Our target is a bacterial polymerase nucleotidyl transferase domain-containing protein: MDKYKIISILRDNISFIKNKYGISKIGIFGSYSKNTQTDNSDIDLIIKFEKPIGLKYFELIDFLEEKLGKNVDVITEKGLEQIRIKSVSDSIRNEITYV

Our starting binder is a nanobody of 124 residues: QVQLQESGGGLVQAGGSLRLSCATSTHLFDLNYVAWFRQAPGKEREFVAVLFLFDGSTDYANSVKNRFTISRDNAKNTVYLQMNSLKPEDTAVYYCAAQQFKFFSDDGSKSINWGQGTQVTVSS

We number each chain sequentially, without an antibody scheme. At the site, the target's helical L55, Y57 and F58 meet mainly the binder's CDR2. The target's I75, I83 and V88 offer CDR3 a hydrophobic patch, with acidic D44 and D73 nearby, while its Q82 and R84 face CDR1.

Nothing here is measured in a lab: both structures and outcomes are computed. Each variant is made from the best design so far, which we call the parent.

## Variant 1

For the binder carrying N32H+F52H+L53M, predicted association with the target is strongly disfavored relative to the parent. In the parent, F52 rests against the target's G54 and Y57, while N32 and L53 only graze the surface. The variant has no reliable modelled complex. We might suspect the more polar ring at 52, but the swaps come together.

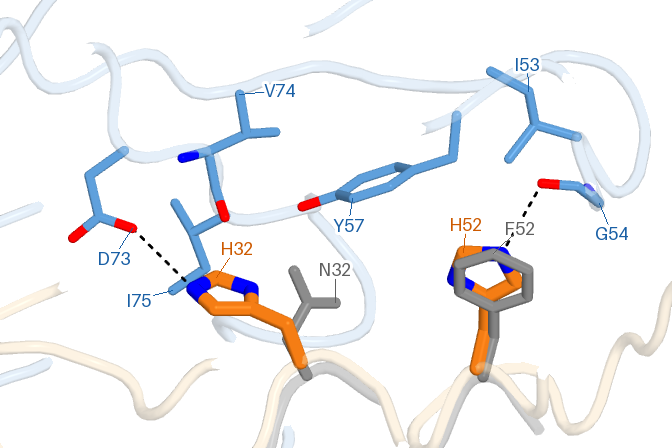
Here are N32H+F52H, with old side chains gray, new ones orange, and target residues, including G54, Y57 and V74, blue. Throughout, dashed lines are the polar contacts of just the one model drawn; only those that persist from model to model count as bonds in the text.

## Variant 2

For binding to the target, F52E+F101Y is predicted to be detrimental. A charge replaces the ring lying against the target's Y57, and a hydroxyl joins the ring against its I75. Either could disturb nonpolar packing, though we have no trustworthy structure to check.

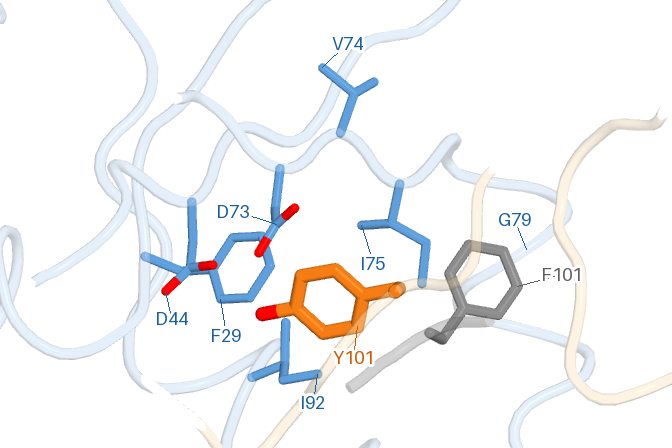
We see F101Y with the target's D44, I75 and G79.

## Variant 3

Probably, going by the prediction, F52L+S57T leaves the binder holding the target less tightly. Leucine stays hydrophobic but gives up the flat face that meets the target's G54 and Y57. Threonine adds a branch where serine touches the target's P52. The new arrangement is uncertain, so either may matter.

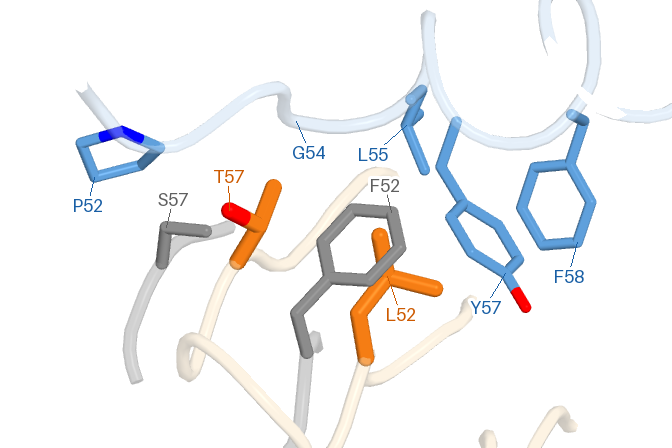
F52L+S57T appears beside the target's P52, G54 and Y57.

## Variant 4

The F29V+D30S+F103E variant is expected to bind less avidly than the parent. Its own contacts are unresolved, but the parent's F29 touches target Q82, D30 pairs with target R84, and F103 nestles among target I75, I83, V88 and I92. Removing a salt bridge and pushing a charge into a greasy patch are both plausible costs.

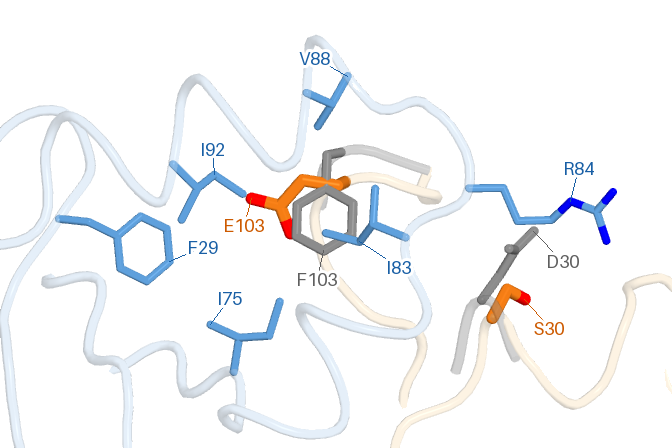
This view shows D30S+F103E with the target's I83, R84, V88 and I92.

## Variant 5

With H27D+F101S+F103M, computed association is on par with the parent. The binder's D27 keeps histidine's contact with target R84 and adds a salt bridge. S101 lets go of target I75, and M103 holds much of the hydrophobic patch but loses V88. Gains and losses may cancel, and we keep the parent.

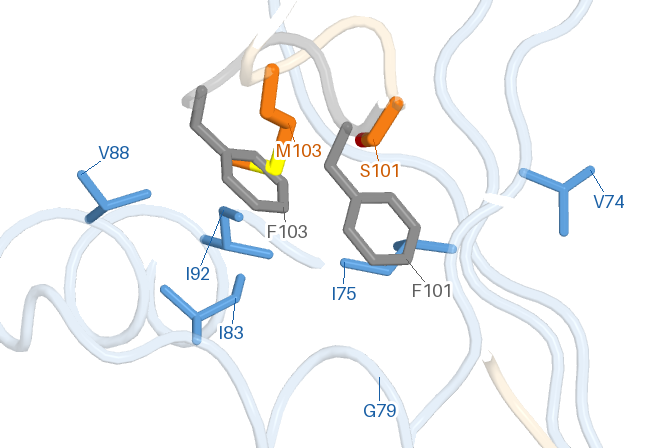
F101S+F103M is drawn with the target's I75, I83, V88 and I92.

## Variant 6

On its own, D30Y is detrimental to modelled binding. In the parent, this CDR1 aspartate forms a salt bridge with the target's R84. Neutral tyrosine cannot do that, and the variant finds no convincing placement, so we infer that the charge pair is useful.

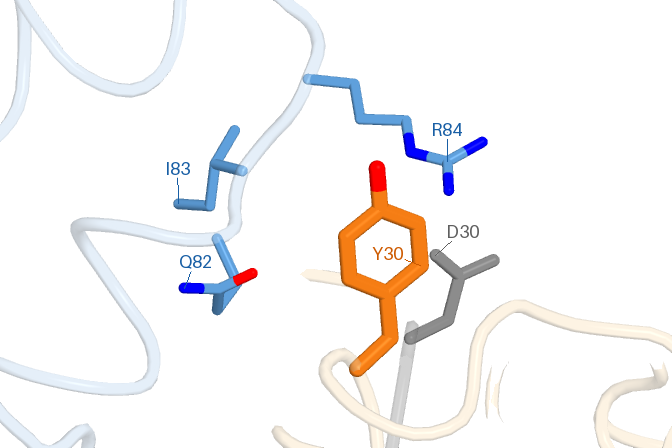
Here D30Y sits by the target's Q82, I83 and R84.

## Variant 7

D59Y probably leaves the predicted grip just as tight. The CDR2 aspartate touches the target's L55 and hydrogen-bonds to its backbone. Tyrosine lies against target G54 instead, and the binder's F104 slips off target I83. That hydrogen bond seems replaceable, but with nothing gained, the parent stays.

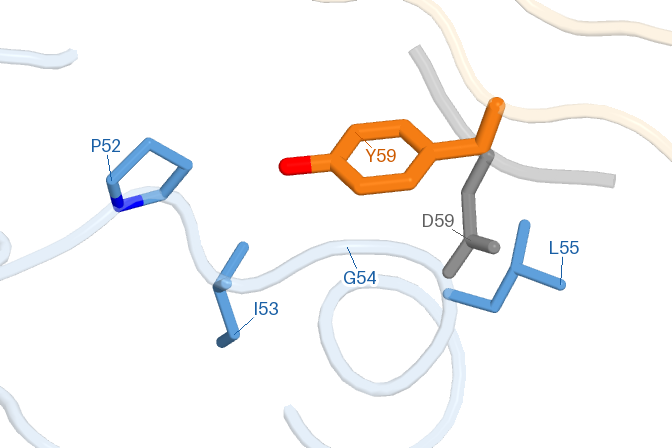
We see D59Y alongside the target's G54 and L55.

## Variant 8

The F52I+S57T+F103L variant is predicted to bind less avidly than the parent. Smaller aliphatic groups replace the rings facing the target's Y57 and its hydrophobic patch, and threonine adds bulk near its P52. Poorer packing is a reasonable guess, but without a dependable complex we cannot locate the damage.

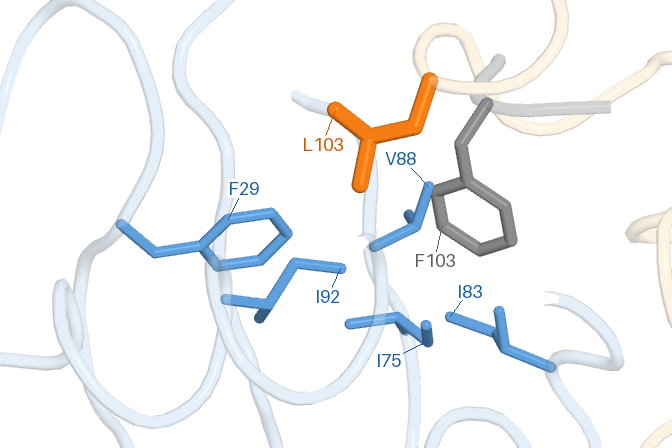
F103L is shown among the target's I75, I83, V88 and I92.

## Variant 9

For the binder carrying V50Y+F52I+D59E, modelled association is heavily disfavored. In the parent, these CDR2 positions cover the target's G54, L55, Y57 and F58. A bulky tyrosine might crowd F58 just as position 52 loses its ring, although the prediction settles on no clear geometry.

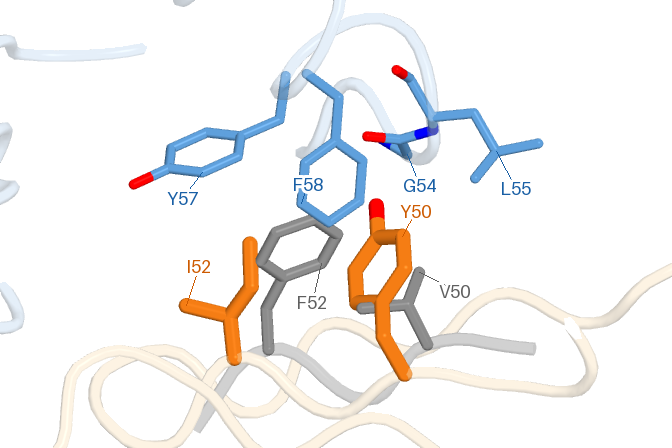
V50Y+F52I appears with the target's G54, L55, Y57 and F58.

## Variant 10

For binding to the target, K110R is computed to be neutral. The CDR3 lysine leans on target D73. Arginine keeps that contact, adds a salt bridge to target E65 and hydrogen-bonds to the backbone of target V72, while the binder's F104 loses target I83. The added polar contacts bring no evident net benefit, so we retain lysine.

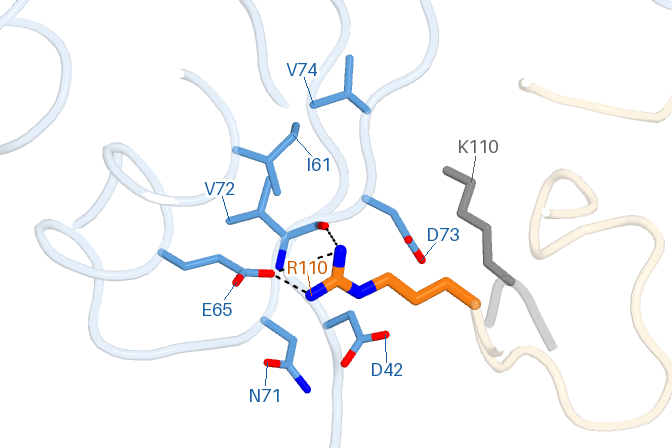
This is K110R with the target's E65, V72 and D73.

## Variant 11

F52S most likely leaves the binder attached far less tightly, according to the prediction. This time position 52 changes alone. Small, polar serine can hardly cover the target's G54 and Y57 as phenylalanine does, and no credible complex emerges. Every variant replacing this ring has fared worse, suggesting that its broad, nonpolar face anchors CDR2.

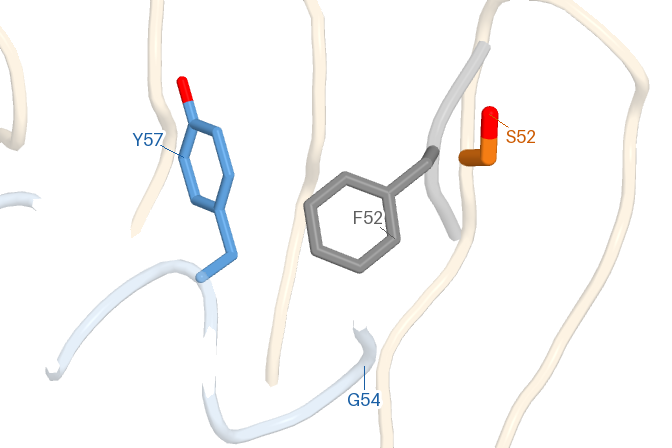
F52S is drawn against the target's G54 and Y57.

## Variant 12

We expect the D55I+F103I+K110H variant to bind less avidly than the parent. The parent's D55 only brushes target P52 and K78, F103 occupies the hydrophobic patch, and K110 meets target D73. Losing charges near oppositely charged partners could hurt, as could shrinking 103. The variant's placement is too uncertain to tell us which.

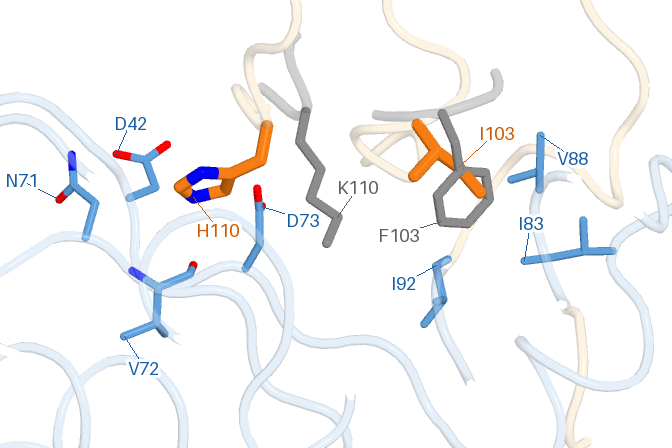
Here are F103I+K110H with the target's D73, I83 and V88.

## Variant 13

With N32S+F54N, predicted association is disfavored relative to the parent. The binder's N32 scarcely reaches target Y57 and V74, whereas F54 sits against target T76. Both replacements are smaller, and losing the aromatic surface seems the likelier cost, though we lack a firm structure.

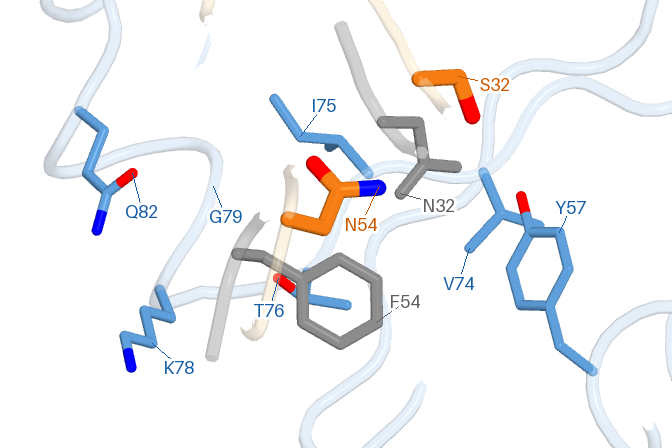
N32S+F54N is shown near the target's Y57, V74 and T76.

## Variant 14

For binding to the target, F54W is predicted to be highly beneficial. Where phenylalanine contacts just T76, tryptophan spreads across the target's F49, Y57, T76 and K78, and a backbone hydrogen bond links it to target Q82. The larger ring system apparently fills room left open beside CDR2. This swap comes alone, so it earns the credit, and the variant becomes our parent.

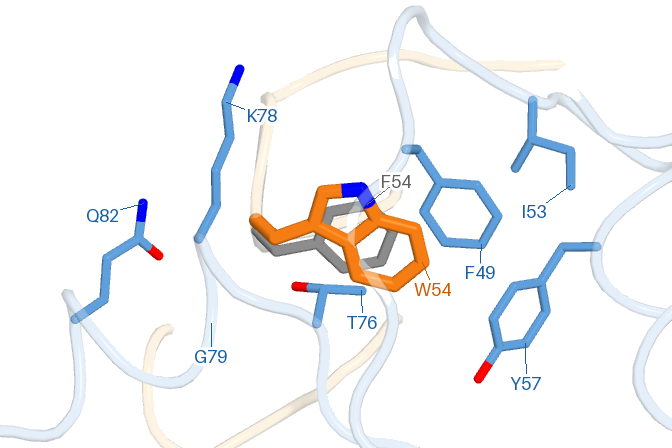
We see F54W among the target's F49, Y57, T76, K78 and Q82.

## Variant 15

Probably, F29N+K102H leaves modelled binding just as tight. The binder's N29 retains only a glancing touch on target Q82. K102, which in this parent forms a salt bridge with target D73, becomes a histidine that touches and hydrogen-bonds to the same residue. Both positions seem to allow some latitude, but neither swap is kept.

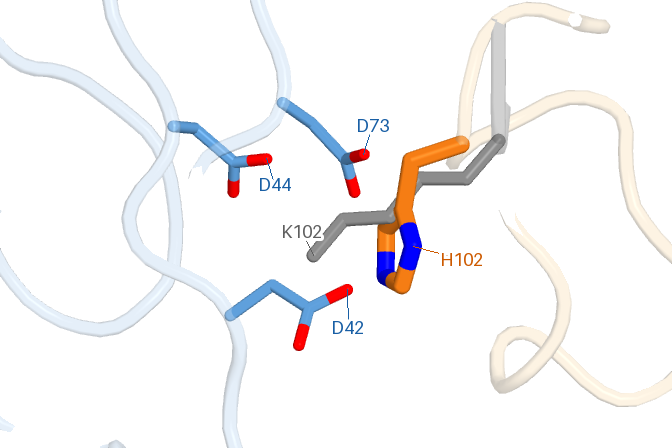
K102H appears with the target's D42, D44 and D73.

## Variant 16

The N32K+F104Y variant is expected to bind more avidly than the parent. In CDR1, K32 preserves asparagine's hydrogen bond to the backbone of target V74 and adds a salt bridge to target D73. In CDR3, Y104 settles onto target I85, which phenylalanine only skims.

Elsewhere, the binder's K110 picks up target V72 and D73, while W54 loses target F49. Charge pairing and closer packing may both contribute, and we carry both swaps forward.

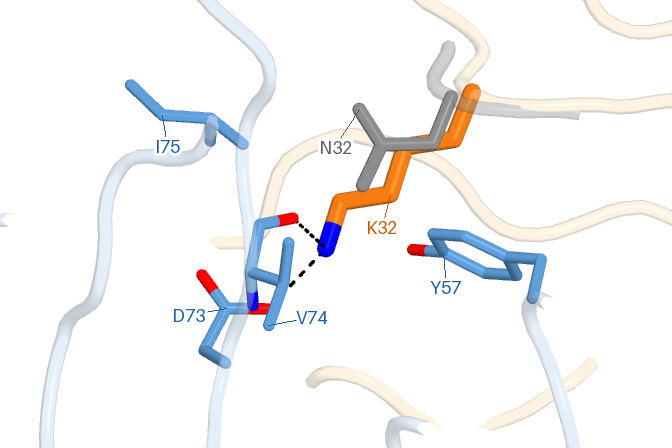
This view shows N32K beside the target's D73 and V74.

## Variant 17

For the binder carrying D30H+F103Y, computed association is disfavored relative to the parent. H30 loses the salt bridge to target R84, and the binder's H27 comes off that arginine too. Y103 keeps target I83 and V88 and adds I92, and binder K102 gains a salt bridge to target D73, though K110 stops packing against target V72. As with D30Y, we suspect the missing acid, but cannot clear Y103.

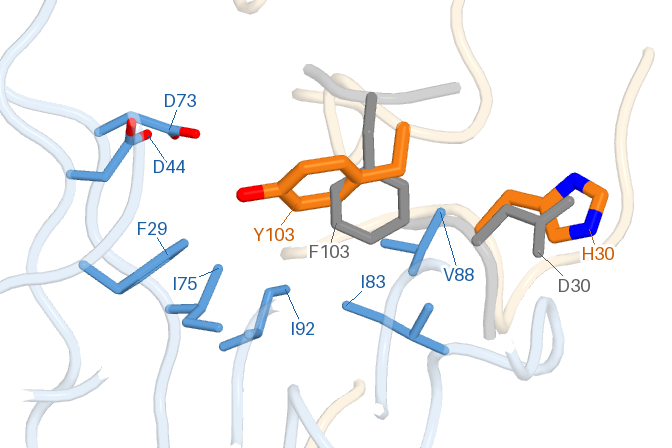
D30H+F103Y is drawn with the target's I75, I83, V88 and I92.

## Variant 18

For predicted binding, L53I+F103I+I112L is beneficial, and we keep all three swaps. The contacts do little to explain it. Like the residues they replace, I53 grazes target Q82, I103 rests on target I83 and V88, and L112 makes no lasting contact. The binder's F101 does gain target I83, so CDR3 may fit a little differently, but no single swap can take the credit.

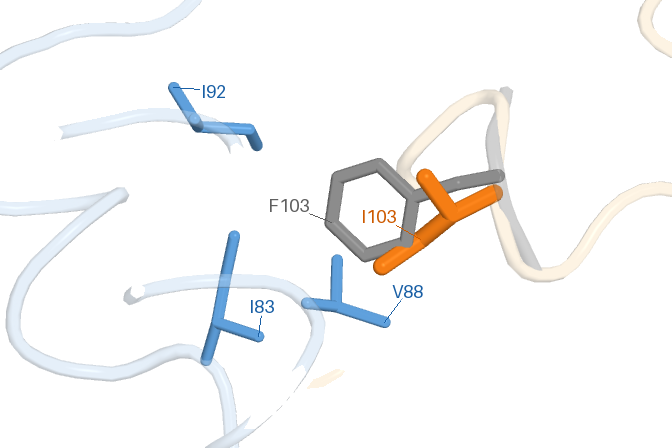
Here is F103I with the target's I83, V88 and I92.

## What this target wants

The best design carries N32K+L53I+F54W+F103I+F104Y+I112L: QVQLQESGGGLVQAGGSLRLSCATSTHLFDLKYVAWFRQAPGKEREFVAVLFIWDGSTDYANSVKNRFTISRDNAKNTVYLQMNSLKPEDTAVYYCAAQQFKIYSDDGSKSLNWGQGTQVTVSS

It is predicted to bind far better than the start, and its interface is modelled with confidence.

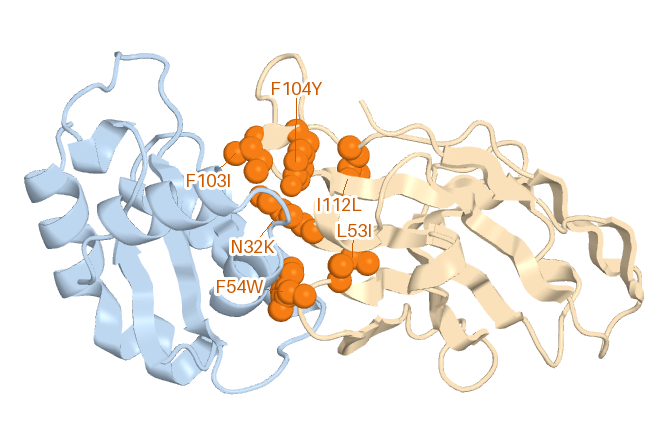
The whole final complex shows the target in pale blue, the binder in pale orange, and side chains that differ from the start as orange spheres.

The predictions most clearly favor aromatic residues in the binder's CDR2: phenylalanine at 52 against target G54 and Y57, and tryptophan at 54 across target Y57, T76 and K78. They also favor aspartate at 30, opposite target R84. A single swap supports each of these choices.

On evidence from combined swaps, they favor lysine at binder position 32, facing target D73, and tyrosine at 104, against target I85. The binder's F101 and I103 cover the target's patch around I75, I83 and V88. Position 103 appears to suit a hydrophobic side chain without needing a ring, although F103I turns up in both a losing and a winning variant. Binder positions 29, 59, 102 and 110 each tolerate an alternative without gain.

For predicted affinity, then, we should avoid replacing the binder's F52 or removing its acid at 30, and probably avoid a small polar residue at 54 or a charge at 103.